# Reading an antibody interface with a MoaD/ThiS family protein

The binder, an antibody Fv, covers a patch of mostly hydrophobic strand residues and the neighboring loops on its target, a MoaD/ThiS family protein from Nitrososphaerota.

Target sequence: MMAVHEDSMIKVSVDYVALIADLMSKHREIIELPRGSSVKDLINKLVARSNGLKDILQEIGVIVIVNGLSSKSNKVLNDGDKVVLLPPASGG

Starting antibody: VH: EVQLVESGGGVVQPGRSLRLSCAASGFALSTAAMHWVRQAPGRGLEWVAVIEVDPDDKHYVDSVKGRFTISRDNSKNTLYLQMNSLRAEDTAVYFCASTFFDEGELSEYWGQGTLVTVSS VL: DIQMTQSPSSLSASVGDRVTITCRASQSVGYNLNWYQQKPGKAPNLLIFAASYLQSGVPSRFSGSGSGTEFTLTISSLQPEDFAAYYCLQNGEDSFTFGQGTRLEIK

This is the structural model for those sequences.
């Protein structure tokens, strides 16, 4: 049974800041996710593509901002959301 | 460049309704999370509500749930707070604020507030 | 709702002092904490976002630290323009919560 339609997917813009941009070798990209996906689902998709991001997440963590708001991992994402990933600041 | 201007405050009796407006200029408010924050005279700040870029994504402080509705009109670039069943404890200066992230920097803008007084 | 408790509620200090304000959350908010300054009759001004990131244009004498449930705002050498009210805000839940505020006064 394959009833997946284009309207069952969302697109989010992900900005990578500071060392995360270096690890991902880009500053921004569009990521497709199933409708109903959370911040956690996005992070899992990205760490599956980047061992460097997986390492940083495990060692120091990653701060996630959605549309200018800091967000929990269970926040549900919507089509057109702008997501920003940045590392925790050191020595602050 | 960026400006937020609140209006619609005034003196109203308990149980009545009032609609606040926040006119935005210098950016499209549909591209940012928009907030209402209030401050009772002589007291601290209280976050009231947010509408996110997705207009169905709205959240409220518990004390106003079911009474207040945040909304926006993209054609007028204006944010609203519909306040129903007003109580004396809703008396405050109401600020609107916008938050967005661009090219690695967070931008946050605030209006100067509009006073709502709920008294009999 | 997450409760945010600031300490102290008020503080008297002299120009040049190091000042520390603490905010404690009733449950973990991760790094989802902002610090604001508010001067009388004015709207609040963002100082620190995401626990420790300095907002553009904010002097480097301001710094933030912490994660989870305990957070600190530090002013390393107090200046005359720093006498104001200070608030933390948790923004890690669907509803957001300010601390009750700290009034910083000149001694």
């Amino acid at each position: 049974m394959m009833a997946v339609h284009e309207d069952s997917m969302i697109k989010v813009s992900v900005d990578y800041v500071a060392l995360i941009a270096d690890l991902m070798s880009k500053h921004r990209e569009i990521i497709e996710l199933p409708r109903g996906s959370s911040v956690k689902d996005l992070i899992n998709k990205l760490v599956a593509r980047s061992n460097g991001l997986k390492d940083i997440l495990q060692e120091i963590g990653v701060i996630v901002i959605v549309n200018g708001l800091s967000s929990k991992s269970n926040k549900v994402l919507n089509d057109g959301d702008k997501v920003v990933l940045l590392p925790p600041a050191s020595g602050g | 460049e960026v400006q937020l201007v609140e209006s619609g405050g005034g003196v109203v009796q308990p149980g009545r309704s009032l609609r606040l407006s926040c006119a935005a200029s210098g950016f499209a408010l549909s591209t940012a999370a928009m907030h209402w924050v209030r401050q009772a005279p002589g007291r601290g700040l209280e976050w009231v509500a947010v509408i996110e870029v997705d207009p169905d994504d709205k959240h409220y402080v518990d004390s106003v749930k079911g009474r207040f509705t945040i909304s926006r009109d993209n054609s007028k670039n204006t944010l609203y707070l519909q306040m129903n069943s007003l109580r004396a404890e809703d008396t405050a200066v109401y600020f609107c604020a916008s938050t967005f992230f661009d090219e690695g920097e967070l931008s946050e803008y605030w209006g100067q507030g509009t006073l709502v007084t709920v008294s009999s | 709702d997450i409760q945010m408790t600031q300490s102290p509620s008020s503080l008297s200090a002299s120009v040049g002092d190091r000042v520390t304000i603490t905010c404690r959350a009733s449950q973990s908010v991760g790094y989802n904490l902002n610090w604001y300054q508010q001067k009388p009759g004015k709207a609040p001004n963002l100082l620190i976002f995401a626990a420790s990131y300095l907002q553009s244009g904010v002097p480097s004498r301001f710094s933030g630290s912490g994660s989870g449930t305990e957070f600190t705002l530090t002013i390393s050498s107090l200046q005359p323009e720093d006498f104001a009210a200070y608030y933390c805000l948790q923004n890690g839940e669907d509803s957001f919560t300010f601390g009750q505020g700290t009034r910083l006064e000149i001694k």

Numbering runs sequentially along each chain, and antibody residues are marked heavy or light. All structures and binding effects here are computed estimates that await experimental confirmation. Each variant is made from the template, the best design so far, which at first is the starting antibody.

## Light CDR2, heavy CDR2 and their neighbors

Does combining heavy D102W, light S52E and light Y53N hurt or help binding? It is predicted to hurt greatly. Light Y53 rests against target I63, L86, P87, P88 and A89 and hydrogen-bonds to the P87 backbone, while heavy D102 only grazes target R28 and light S52 grazes target A89. The variant has no reliable pose. Losing the tyrosine is a plausible cause, but the three substitutions cannot be separated.

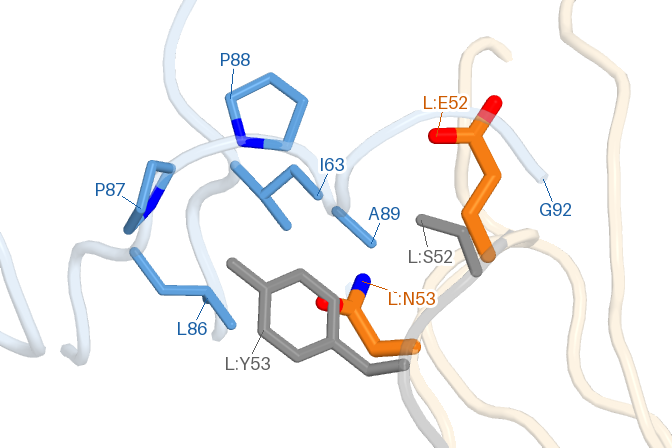
Light Y53N and S52E near target I63, L86 and P87 to A89, with old side chains gray, new ones orange and target residues blue. In every panel, a dashed line is a polar contact in that particular model; some don't hold up in repeat predictions, and the text doesn't count them.

With heavy E52R, does the binder become less sticky? Yes, it is predicted to be less sticky. Heavy E52 touches target L69 and forms a salt bridge with target K75. Arginine would put a positive charge beside that lysine, so repulsion may be responsible, though its placement is uncertain.

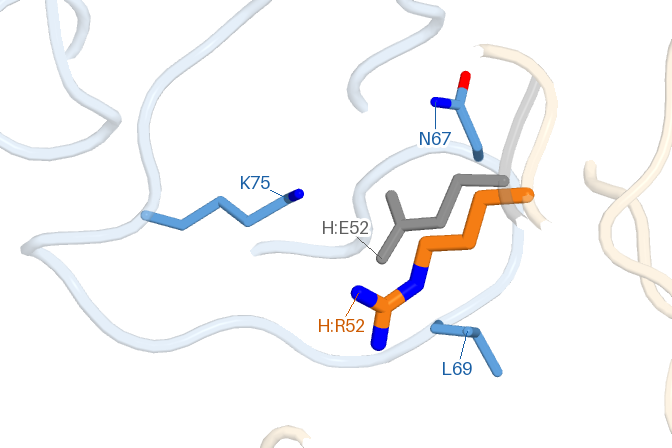
Heavy E52R beside target N67, L69 and K75.

Is binding enhanced by heavy D54S with light Y53I and F96A? No, predicted binding is sharply diminished. Heavy D54 hydrogen-bonds to target N78, and light F96 lies against target L69. Both side chains shrink, while light position 53 loses its ring and hydroxyl. No dependable pose emerges, perhaps because several contacts weaken at once.

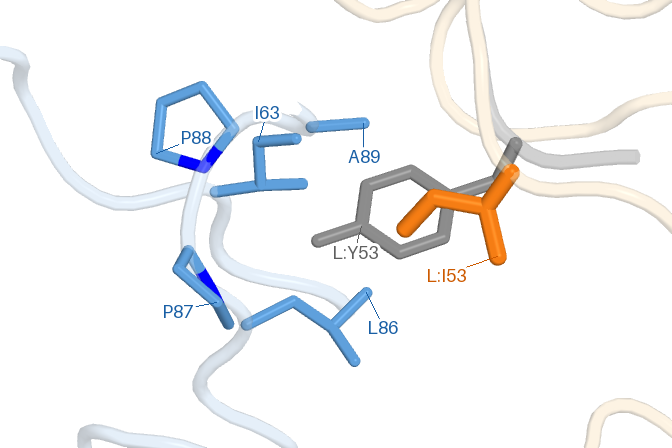
Light Y53I among target I63, L86 and P87 to A89.

What is the likely effect of heavy D57S with light F49L and Y53V? A large loss in binding is predicted. Serine cannot keep the salt bridge from heavy D57 to target K75. Smaller aliphatic groups also replace light F49, a framework residue against target I65, and light Y53. They may cover the hydrophobic patch poorly, but the new contacts are unresolved.

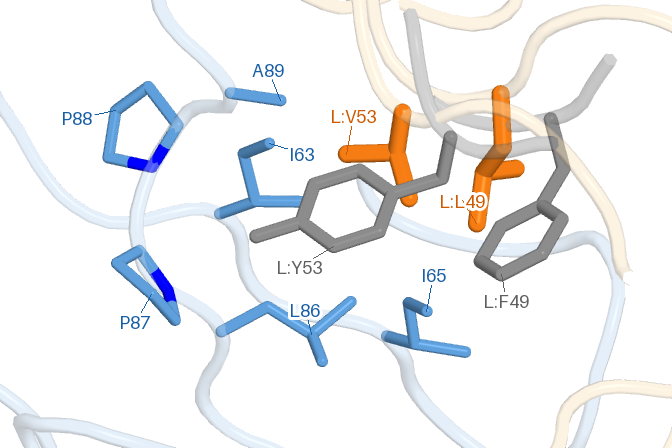
Light Y53V and F49L near target I63, I65, L86 and P87.

Do heavy E52Q and D57Q with light Y31M hurt or help? They hurt predicted binding badly and leave the pose in doubt. Both acidic partners of target K75 become neutral, and the light Y31 ring that meets target I63 and P88 becomes a flexible chain. Lost charge, lost packing or both could account for this.

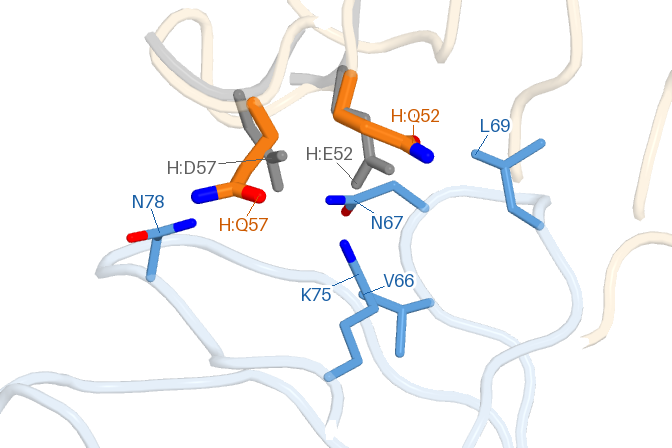
Heavy E52Q and D57Q, laid onto the template's pose, near target L69, K75 and N78.

With heavy F100L and light A50R and N91I, is the binder less sticky? Yes, far less in the prediction. Heavy F100 only brushes target G68, as light N91 does target S70 and S71, whereas light A50 sits against target I63. A long, charged arginine might crowd that spot, although there is no trustworthy pose to confirm it.

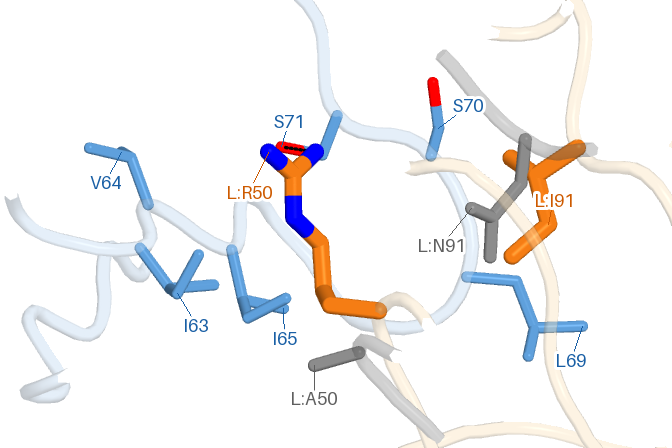
Light A50R and N91I near target I63, I65, S70 and S71.

Does light Y53F alone enhance binding? No, computed binding is greatly diminished, and the complex can no longer be placed reliably. Phenylalanine keeps the ring and removes only the hydroxyl. This suggests that the hydrogen bond to the backbone of target P87 anchors the antibody in a way that ring packing alone cannot. The starting antibody remains the template.

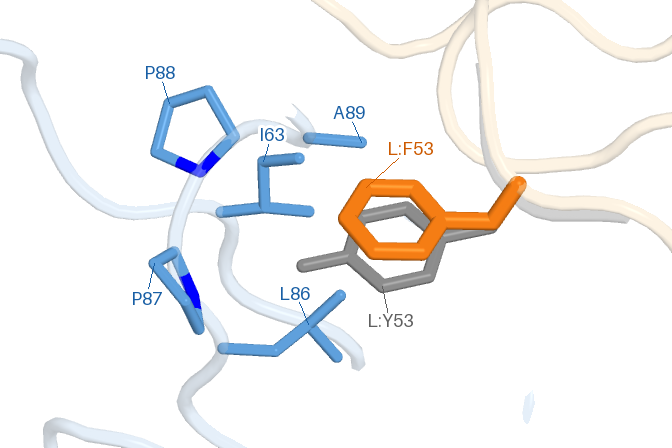
Light Y53F, laid onto the template's pose, beside target I63, L86 and P87 to A89.

## The CDR3 loops and their surroundings

What is the likely effect of heavy F101W? A large gain in binding is predicted, and this variant becomes the template. The phenylalanine contacts target I65, V84 and L86. Tryptophan keeps V84, reaches target V17 and hydrogen-bonds to target D15. Its larger ring, with an NH donor, seems well suited to a hydrophobic patch edged by an acid.

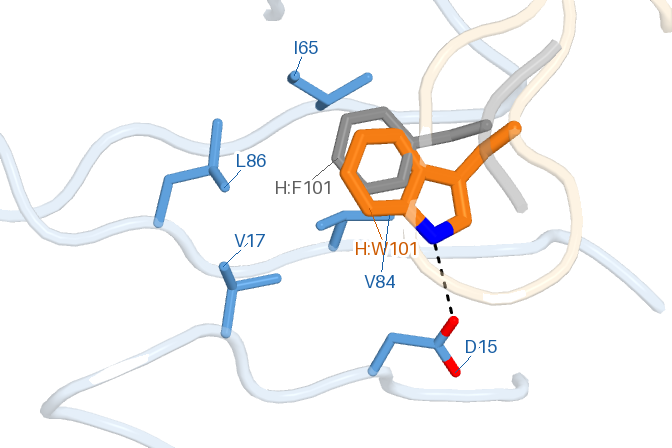
Heavy F101W among target D15, V17, I65, V84 and L86.

Does heavy T99R with heavy W101F hurt or help? The pair is expected to hurt severely, and it yields no reliable pose. Restoring phenylalanine gives up the hydrogen bond to target D15, while arginine may be too bulky where heavy T99 meets target G68. The arginine's own share of the loss is unknown.

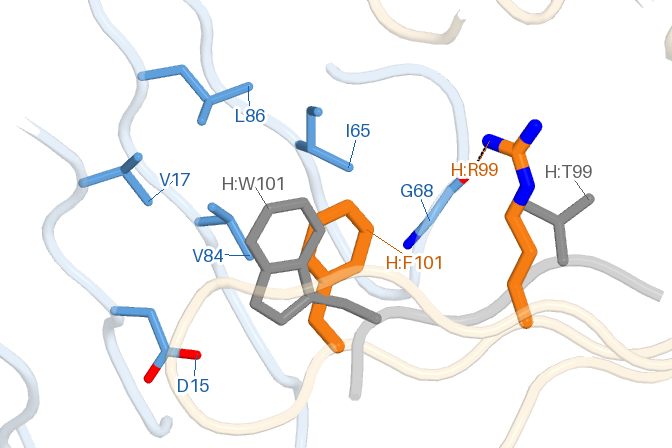
Heavy W101F and T99R near target D15, V17, G68 and V84.

With light F96H, does the binder become less sticky? No, it is modelled as about equally sticky, and the template stays unchanged. Phenylalanine presses against target L69, whereas the smaller, more polar histidine hardly reaches it. That particular contact appears to contribute little.

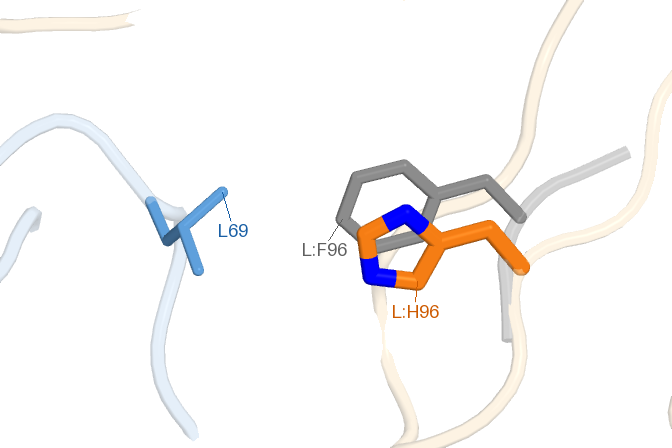
Light F96H beside target L69.

Is binding enhanced by light Y31G and Y53E? No, predicted binding drops steeply, with no clear pose. Glycine removes the ring that covers target I63 and P88. Glutamate puts charge beside target L86 and ordinarily cannot donate a hydrogen bond to the target P87 backbone. Either substitution could contribute.

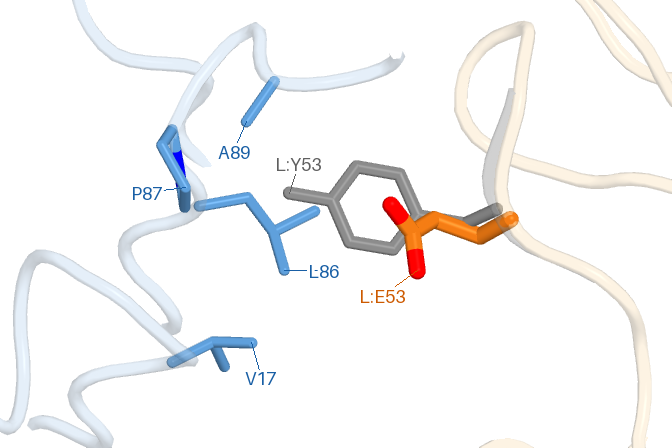
Light Y53E, laid onto the template's pose, near target V17, L86, P87 and A89.

What is the likely effect of heavy T99A? The prediction is a large loss in binding. Threonine sits against target G68, while alanine only skims target N67 and G68. Heavy E52 also loses its packing with target L69, and heavy D54 its hydrogen bond to target N78. The threonine may therefore help seat this target loop against heavy CDR2.

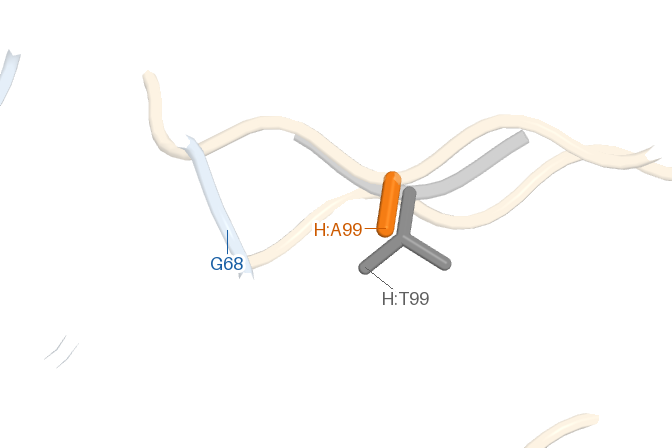
Heavy T99A beside target G68.

## Heavy CDR3 and the flanking contacts

Do heavy D54N and L106F hurt or help? They are predicted to help, and both join heavy F101W in the template. Asparagine gives up the hydrogen bond to target N78, while phenylalanine contacts target G68 as leucine does. Nearby, heavy T99 trades packing against G68 for a hydrogen bond to its backbone, and heavy W101 gains target I65 and L86. The benefit may come from this resettling, but neither substitution can be credited alone.

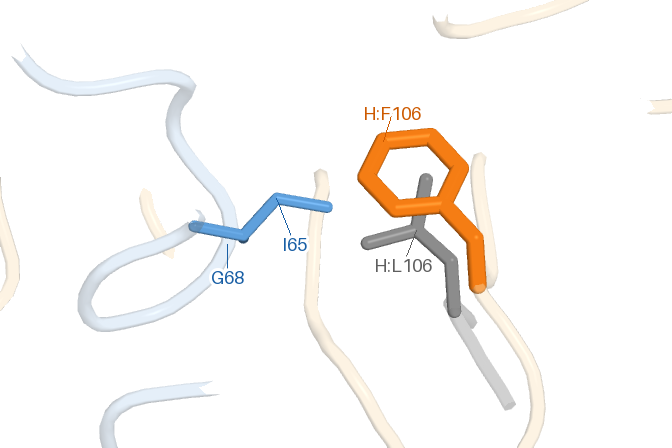
Heavy L106F near target I65 and G68.

With heavy F106L and light F49Q and Y53H, is the binder less sticky? Yes, it is computed to be much less sticky, and its pose is uncertain. Leucine returns at heavy 106, which faces target G68, and glutamine replaces a ring that now only grazes target L86. Histidine may be too short to reproduce the bond from light Y53 to the target P87 backbone, though its effect is not isolated.

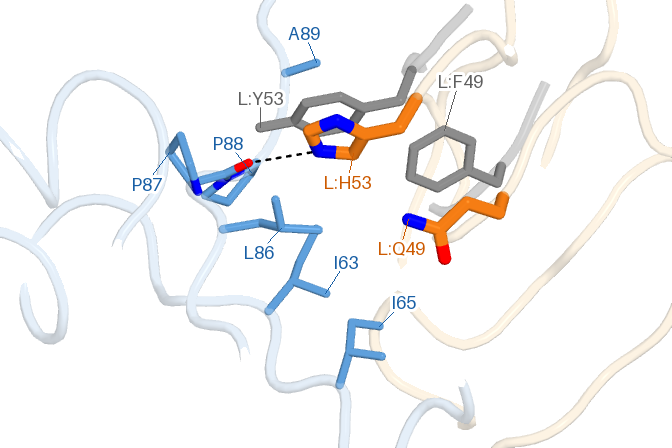
Light Y53H and F49Q near target I63, I65, L86, P87 and A89.

Is binding enhanced by heavy D57L and S107K with light F96H? Yes, predicted binding is enhanced, and all three are kept. Heavy L57 loses the salt bridge to target K75 and only brushes that lysine and target N78. Heavy position 107 makes no lasting target contact before or after, and light H96 loosens the contact with target L69. A salt bridge from light D94 to target K72 also disappears. These contacts do not explain the gain.

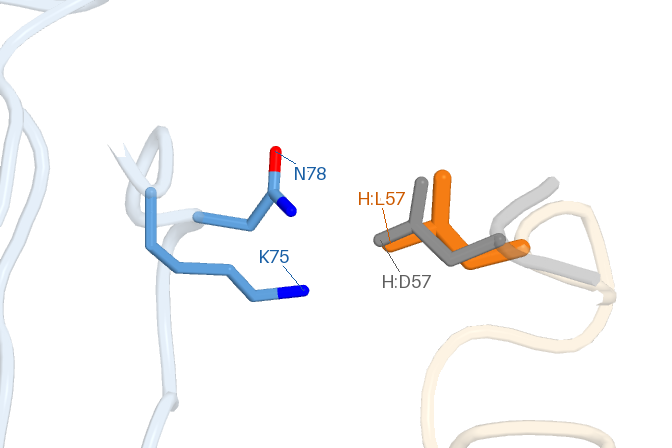
Heavy D57L beside target K75 and N78.

## The whole interface

The best design carries heavy D54N, D57L, F101W, L106F and S107K with light F96H. It is predicted to bind far better than the starting antibody, with a confidently modelled interface.

Final antibody: VH: EVQLVESGGGVVQPGRSLRLSCAASGFALSTAAMHWVRQAPGRGLEWVAVIEVNPDLKHYVDSVKGRFTISRDNSKNTLYLQMNSLRAEDTAVYFCASTFWDEGEFKEYWGQGTLVTVSS VL: DIQMTQSPSSLSASVGDRVTITCRASQSVGYNLNWYQQKPGKAPNLLIFAASYLQSGVPSRFSGSGSGTEFTLTISSLQPEDFAAYYCLQNGEDSHTFGQGTRLEIK

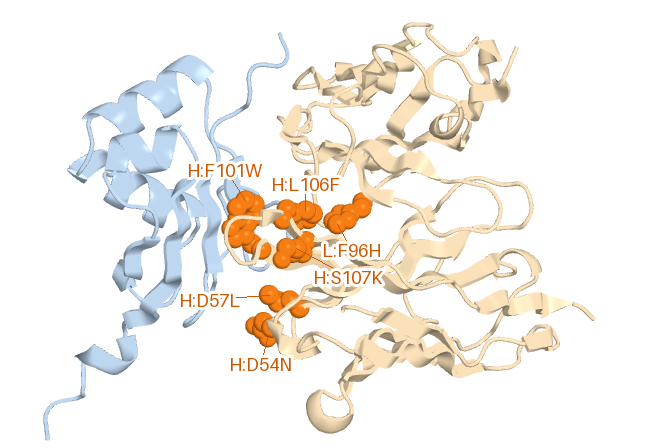
The final complex, with the target pale blue, the binder pale orange and side chains that differ from the start as orange spheres.

The predictions favor two aromatic anchors that also form hydrogen bonds. Tryptophan at heavy 101 covers target V17, I65, V84 and L86 while bonding to target D15. Tyrosine at light 53 lies against target L86 and A89 while bonding to the target P87 backbone. They also favor threonine at heavy 99 beside target G68, and glutamate at heavy 52 paired with target K75.

In the final model, light Y31 and A50 cover target I63, light N32 and N91 hydrogen-bond to target S70, and small hydrophobic heavy A33 and V50 meet target L69, although none of these is tested alone. The acids at heavy 54 and 57 appear dispensable in the combinations kept, and light 96 accepts histidine.

The predictions argue against replacing light Y53, even with phenylalanine, reversing the charge at heavy 52, or trimming heavy 99 to alanine.